Fitting an antibody Fv to a YppF family protein

A single arginine stands out among the tyrosines, leucines and glutamines on one mostly helical face of a YppF family protein from Bacillales. This protein is the target, and the binder is an antibody Fv. Every structure and every verdict on binding here comes from computation, not from measurement.

Target sequence: MNLEKLISQFIETKNRQPENADELLDFLQRSYLTGQVTLSQYQSLFRVLQDRGAKKPDYFNDETKTETMKA

Starting Fv: VH: EVQLLESGGGLEQPGGSLRLSCVVSGFTVSSYFMNWVRQAPGKGLEWVAIILPPGGLTYHADSVKGRFTISRDDSKNTLFLQMNNLRAEDTAVYYCTTLSDPGGDDGIAFWGQGTLVTVSS VL: DIVMTQSPLSLPVSPGEPASISCRSTQSLLDGDDNSLDWYLQKPGQSPQLLIYLASKRASGVPDRFSGSGSGTYFTLKISRVEAEDFGVYYCVQSLQVPITFGQGTKLEIK

In silico complex, binder last:
Amino acid sequence: MNLEKLISQFIETKNRQPENADELLDFLQRSYLTGQVTLSQYQSLFRVLQDRGAKKPDYFNDETKTETMKA
Amino acid sequence: EVQLLESGGGLEQPGGSLRLSCVVSGFTVSSYFMNWVRQAPGKGLEWVAIILPPGGLTYHADSVKGRFTISRDDSKNTLFLQMNNLRAEDTAVYYCTTLSDPGGDDGIAFWGQGTLVTVSS
Amino acid sequence: DIVMTQSPLSLPVSPGEPASISCRSTQSLLDGDDNSLDWYLQKPGQSPQLLIYLASKRASGVPDRFSGSGSGTYFTLKISRVEAEDFGVYYCVQSLQVPITFGQGTKLEIK
Repeated sequence: MNLEKLISQFIETKNRQPENADELLDFLQRSYLTGQVTLSQYQSLFRVLQDRGAKKPDYFNDETKTETMKA
Repeated sequence: EVQLLESGGGLEQPGGSLRLSCVVSGFTVSSYFMNWVRQAPGKGLEWVAIILPPGGLTYHADSVKGRFTISRDDSKNTLFLQMNNLRAEDTAVYYCTTLSDPGGDDGIAFWGQGTLVTVSS
Repeated sequence: DIVMTQSPLSLPVSPGEPASISCRSTQSLLDGDDNSLDWYLQKPGQSPQLLIYLASKRASGVPDRFSGSGSGTYFTLKISRVEAEDFGVYYCVQSLQVPITFGQGTKLEIK
């Protein structure tokens, strides 16, 4: 699974575009918990989101650093 | 330079408790999949627990579930393993490790030196 | 749980000879285009070190005499010409799902 597929699943589930990397990361975690992604898919997608600014502490709380996620 | 420095091992009696620490420098623990892996004397490697980035999801091997708890303190960049109700079969060298990162390009796995836990009467 | 089975468990080899180690999983490790299968070497008295990740990619600093291949449920680590520093115990490990599971290890030892 790649970032484009994750975004498509987000849109299908939420009926909107993701607003930032934090939303995709929360969705990724839920998808993992419900068995829709594997541990290895989680690991690879987490790195992609992290490279695009999805970081837990400082970056998630700074809206000026968050970009719209369009893969 | 990356370092993972484990501590807290030692000799305990069955039913006792230990807390292992892994102090990390060179990367942020909350950005990595952090694992404990153990190796009993003369035996192979056994995965014990994982904590997933960026927050809070943890898994434990069935052999330790309910007795051991993986956690981390992000302000100290430190990984922990709380070990309760110790048993003789918990005797092992315990490693903290990232294992591999299949989503990254670096092809690097970080391992500590290990800390020995001995549980005997 | 995914069971990882290595063969052989002990592999005597003379320096300069090739070596081949296999690893089987009870479930496919294929995840998209990648197999979630790594190879580690543990030299005596040392922590494990990553050799191969995603079944076939060499880790940083690993010599090209090491190669990994395979897909799905069967994987092979090959050493084209064994050197003195290659002796130790080799492990395969899957990280497709929890619990993360290792093979039993293959001890590469001097013949």

Binder residues are marked HC (heavy chain) or LC (light chain) and numbered sequentially along each chain, not by an antibody scheme. Each round alters the template, the best design so far, and is judged against it. The starting Fv has no reliably modelled position on the target.

Round 1 makes the substitution HC Y32R in CDR-H1, and the variant is predicted to bind more weakly. An aromatic ring gives way to a flexible, positively charged side chain. Neither design can be placed with confidence, so contacts cannot explain the loss.

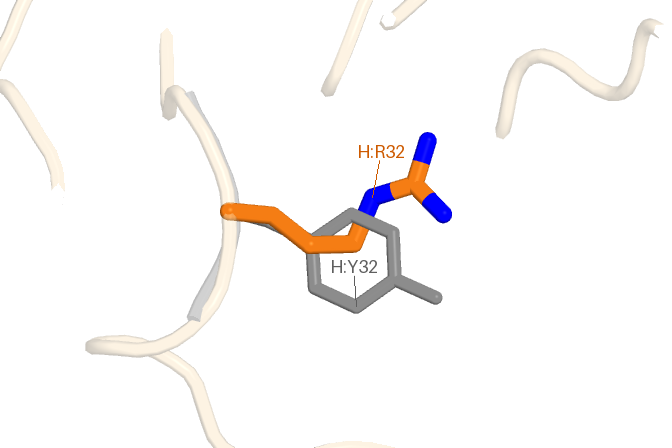
HC Y32R, with the old binder laid onto the new pose, the old side chain gray and the new one orange; target residues, blue in close-ups, are too distant to be drawn here. In every panel, a dashed line is a polar contact in that particular model; the discussion ignores those that don't recur across predictions.

Round 2 combines HC L52Y in CDR-H2 with HC G103L in CDR-H3 and yields a poorer predicted binder. Both add bulk, and the second removes a flexible glycine. The pose remains uncertain, and neither can be blamed alone.

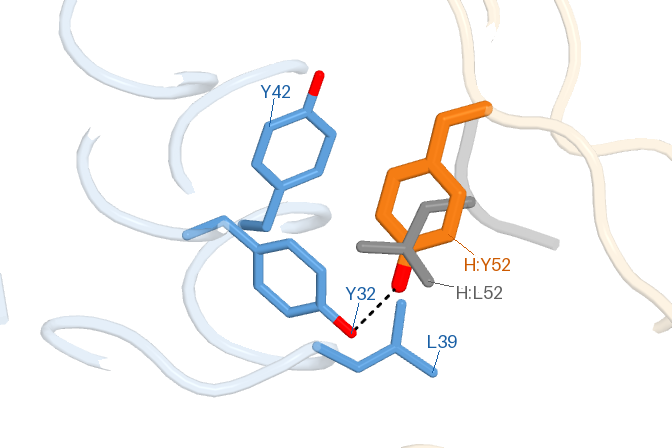
HC L52Y with target Y32, L39 and Y42.

In round 3, HC Y32D leaves predicted binding about the same, and the template stays. An acid is thus tolerated where arginine is not. Charge may matter here, but there is no dependable pose to support that inference.

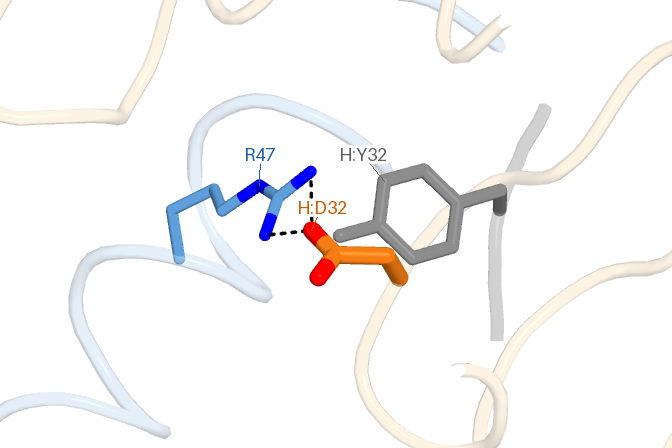
HC Y32D with target R47.

Round 4 pairs HC F33W in CDR-H1 with HC D101E in CDR-H3, and predicted binding weakens. Each substitution keeps its chemical class while enlarging the side chain. With the docking still unresolved, the cause is unknown.

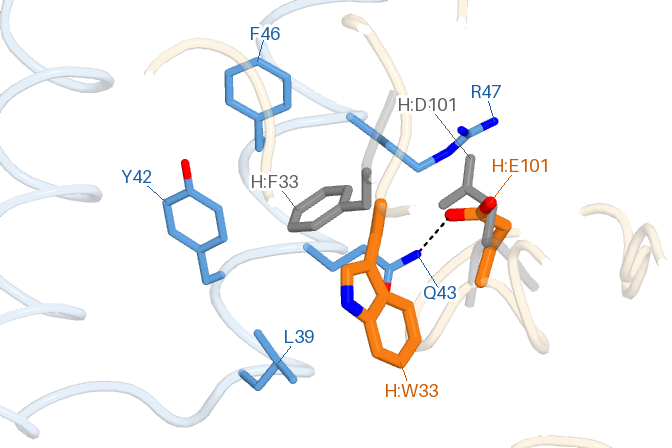
HC F33W and HC D101E with target L39, Y42, Q43, F46 and R47.

Round 5 tries HC D101W, which makes a poorer predicted binder. A small acid becomes a large aromatic group, and the uncertain model cannot distinguish the cost of lost charge from that of added bulk.

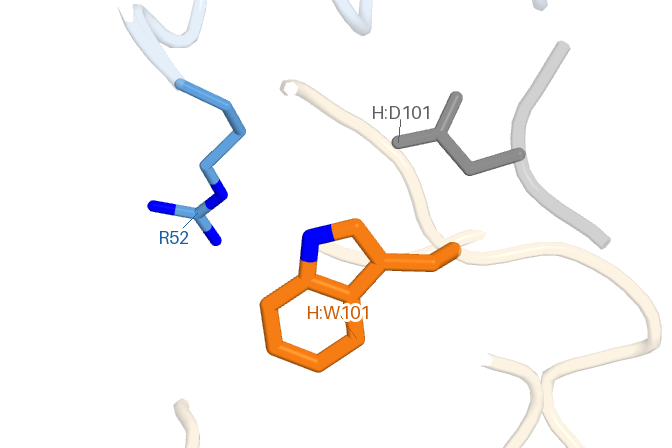
HC D101W with target R52, the old binder laid onto the new pose.

With HC Y59F in round 6, predicted binding is essentially unchanged. Removing this CDR-H2 hydroxyl does not settle the pose, and the starting Fv remains the template.

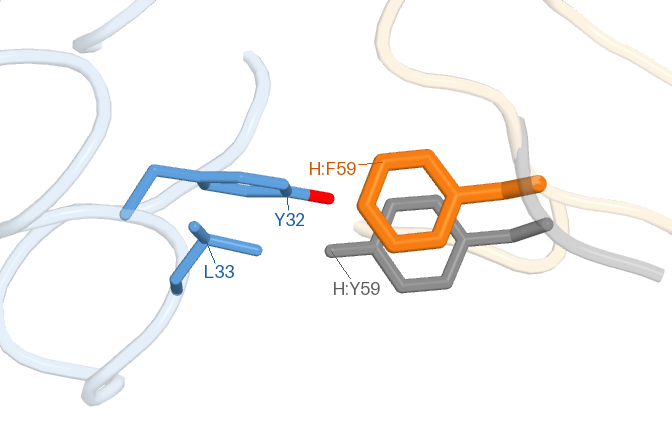
HC Y59F with target Y32 and L33.

Round 7 introduces HC L52M and HC G55N, both in CDR-H2, and the Fv is predicted to bind more tightly. A credible pose now emerges. HC M52 lies against target Y32, L39 and Y42, while HC N55 forms a hydrogen bond with target Q29. Unbranched, flexible methionine may fit this cluster of rings and hydrocarbon more easily than leucine, and asparagine supplies an amide that glycine lacks. The share of each is unknown, and both enter the template.

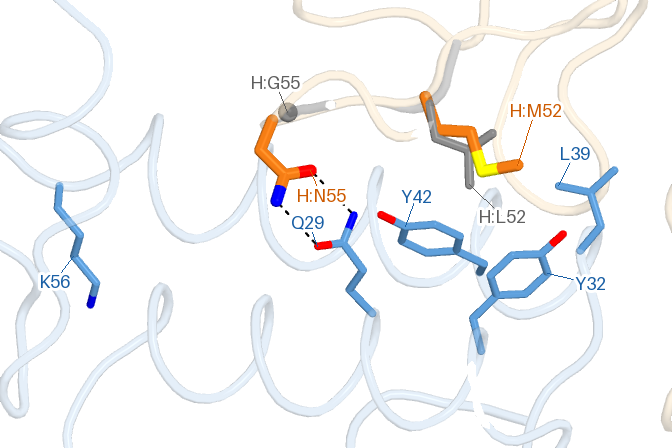
HC L52M and HC G55N with target Q29, Y32, L39, Y42 and K56.

Round 8 makes LC S95G and LC Q97D in CDR-L3, giving a better predicted binder. LC S95 only grazes target L39 and S40, and glycine does likewise while also brushing target Q43. LC Q97 has a faint contact with target L39, which aspartate extends, just as faintly, to target Y32 and T38. Such marginal contacts do not explain the gain, although smaller side chains might let the loop sit more comfortably. Both substitutions are carried forward.

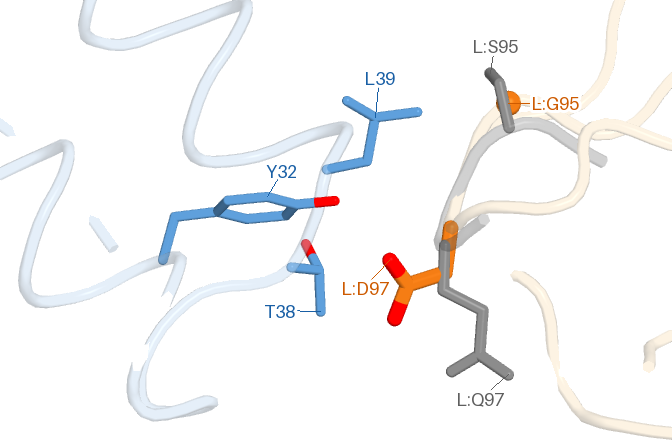
LC S95G and LC Q97D with target Y32, T38 and L39.

In round 9, HC D101S and HC G103N together weaken predicted binding. Both original residues lie at the edge of contact with target R47. The new asparagine rests against that arginine, but the serine has no lasting contact with the target. Losing a negative charge near the arginine may outweigh the added packing, though losing the glycine could also be costly.

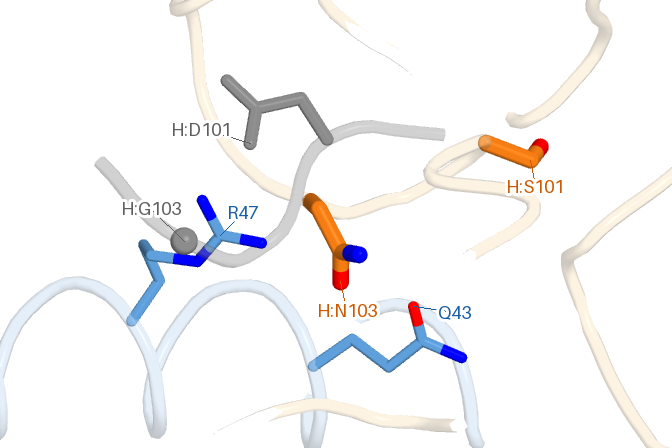
HC G103N and HC D101S with target Q43 and R47, the old binder laid onto the new pose.

Round 10 couples HC P54V in CDR-H2 with HC D101E, and the variant is predicted to bind far more weakly. Valine meets target F46 as proline does. Glutamate turns a glancing contact with target R47 into a salt bridge and also lies against target Q43.

These local contacts look favorable, but the pose shifts. The backbone of HC S31 gains a hydrogen bond to target R47, HC Y59 meets target Y32, and HC P102 meets target S40. Meanwhile hydrogen bonds disappear between HC S31 and target Q50, the HC P53 backbone and target Y42, and LC D31 and target T38. Proline may be needed to hold its loop in shape, or the longer acid may displace the Fv. In either case, a new salt bridge does not guarantee a better interface.

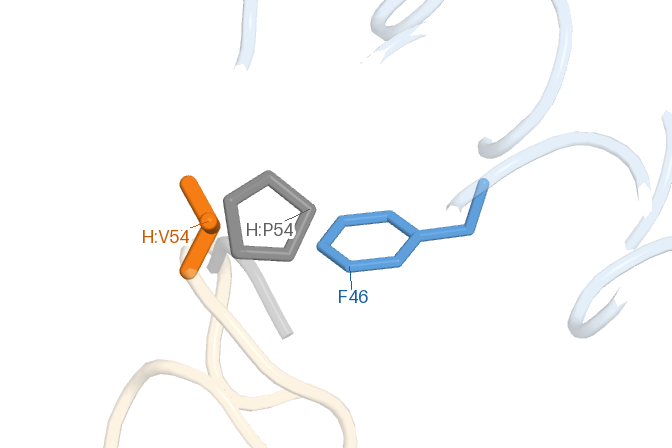
HC P54V with target F46, the old binder laid onto the new pose.

Round 11 brings HC M52Y together with LC D31S in CDR-L1, and the result is a poorer predicted binder. Tyrosine keeps the methionine's packing partners and adds a hydrogen bond to target Y32. Nearby, HC L57 moves from target Y32 to Q29, and elsewhere HC S31 loses its bond to target Q50. LC D31 hydrogen-bonds to target T38, S40 and Q41, whereas serine scarcely reaches them. A carboxylate suits these hydroxyl and amide donors, so its removal is a plausible cause. The tyrosine may contribute too, since it also appears in the weaker variant of round 2.

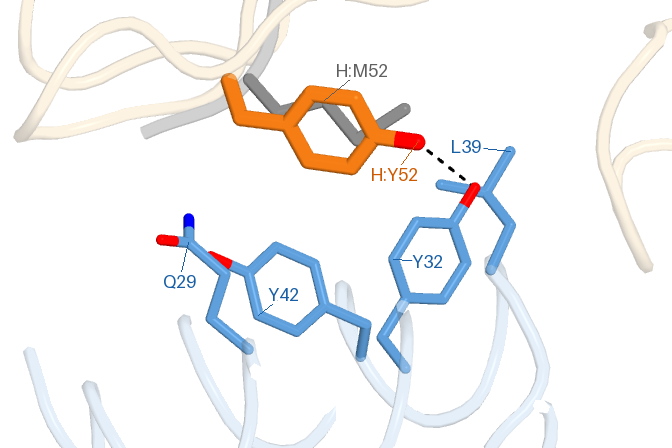
HC M52Y with target Q29, Y32, L39 and Y42.

Round 12 makes HC G104L in CDR-H3, and predicted binding tightens. Where glycine hardly meets target R47, leucine packs against it. Arginine has a hydrocarbon stem and a flat head, both of which a nonpolar side chain can cover. Elsewhere, the backbones of HC S31 and LC L96 gain hydrogen bonds to target R47 and T38 respectively, and HC L57 trades target Y32 for Q29. The bonds from HC S31 to target Q50 and from LC D31 to target T38 are lost. The gain belongs to this one substitution, though it may act partly through these adjustments. HC L104 joins the template.

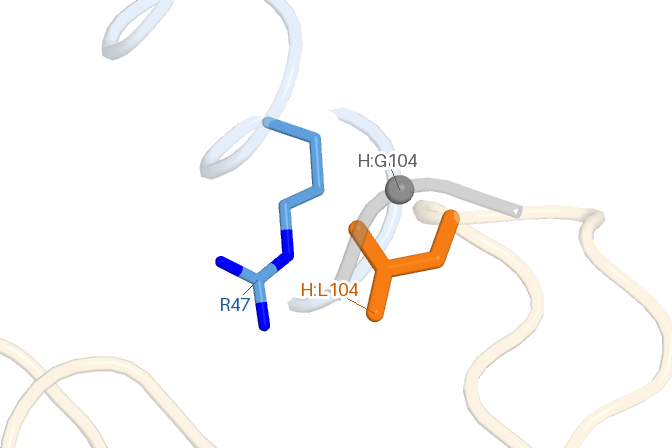
HC G104L with target R47, the old binder laid onto the new pose.

Round 13 applies LC G95S and LC D97Q, restoring the starting light chain, and produces a far poorer predicted binder. In the current template, LC D97 lies against target T38 and hydrogen-bonds to the backbone of target L39. Glutamine retains only a slight touch on that leucine, while LC position 95 makes the same faint contacts with either residue. Between them, LC L96 loses backbone hydrogen bonds to target T38 and S40. This suggests that the glycine and aspartate, as a pair, help seat the loop's main chain on the target.

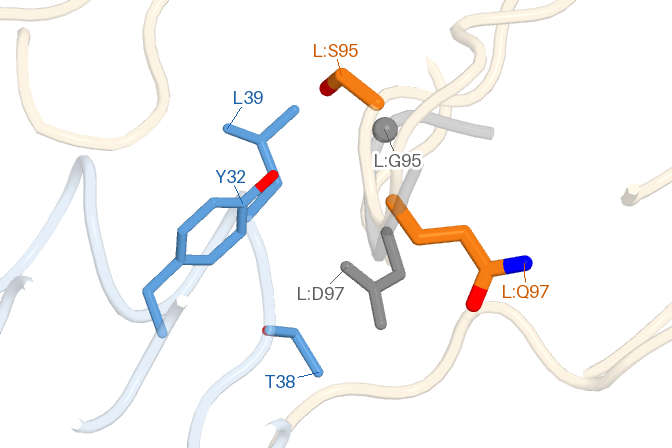
LC G95S and LC D97Q with target Y32, T38 and L39.

In round 14, with LC S36R in CDR-L1 and LC G95R, the Fv is predicted to bind more weakly. Both positions go from marginal contact to hydrogen bonding: LC R36 with target S40, against which it also packs, and LC R95 with target Q43. However, LC L96 loses backbone hydrogen bonds to target L39 and S40. The long side chains may win their own contacts at the expense of the loop's close fit.

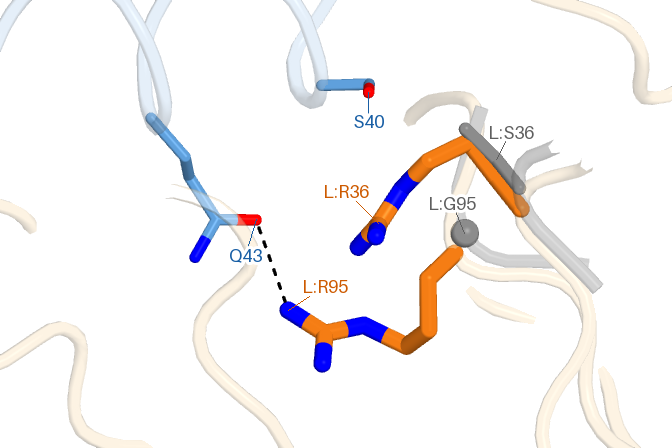
LC G95R and LC S36R with target S40 and Q43.

Round 15 tests LC D97R, and predicted binding is far weaker. The Fv can no longer be placed reliably. Aspartate fits beside target T38 and can accept a hydrogen bond from the backbone of target L39, a role that the long, positive arginine side chain cannot fill. That mismatch is a likely cause.

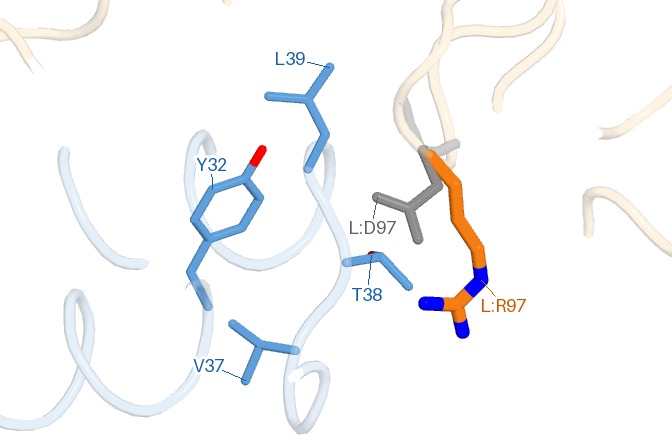
LC D97R with target Y32, V37, T38 and L39, the variant laid onto the earlier design's pose.

The best design overall is the template from round 12, carrying HC L52M, HC G55N, HC G104L, LC S95G and LC Q97D. It is predicted to bind far more tightly than the starting Fv, and its interface is modelled with moderate confidence.

Final Fv: VH: EVQLLESGGGLEQPGGSLRLSCVVSGFTVSSYFMNWVRQAPGKGLEWVAIIMPPNGLTYHADSVKGRFTISRDDSKNTLFLQMNNLRAEDTAVYYCTTLSDPGLDDGIAFWGQGTLVTVSS VL: DIVMTQSPLSLPVSPGEPASISCRSTQSLLDGDDNSLDWYLQKPGQSPQLLIYLASKRASGVPDRFSGSGSGTYFTLKISRVEAEDFGVYYCVQGLDVPITFGQGTKLEIK

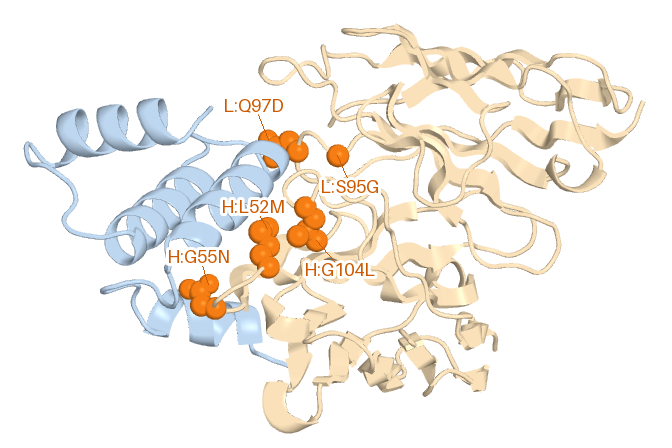
The final complex, with the target pale blue, the binder pale orange and the side chains that differ from the start as orange spheres.

The predictions favor a binder that covers the target's aromatic and aliphatic surface with nonpolar side chains. HC F33, HC M52, HC P53 and HC P54 between them cover target Y32, Y42 and F46, while HC I50, LC V98 and LC I100 gather around target L39. At the border, the amide of HC N55 pairs with target Q29. Target R47 is best served by a leucine at HC 104 alongside a short acid at HC 101, which forms a salt bridge with it in the final model.

Along target T38 to Q41, the predictions favor small residues and hydrogen-bond acceptors: aspartates at LC 31 and LC 97, glycine at LC 95, and an LC L96 backbone close enough to bond with the target's own. The clearest things to avoid are arginine at LC 97 and, on evidence from the starting Fv, arginine at HC 32 and tryptophan at HC 101. Paired substitutions also argue, less directly, against replacing HC P54 or HC G103, putting tyrosine at HC 52, or placing arginines at LC 36 and LC 95. In these models, a new side-chain contact tends to be a poor trade when it costs hydrogen bonds made by the binder's backbone.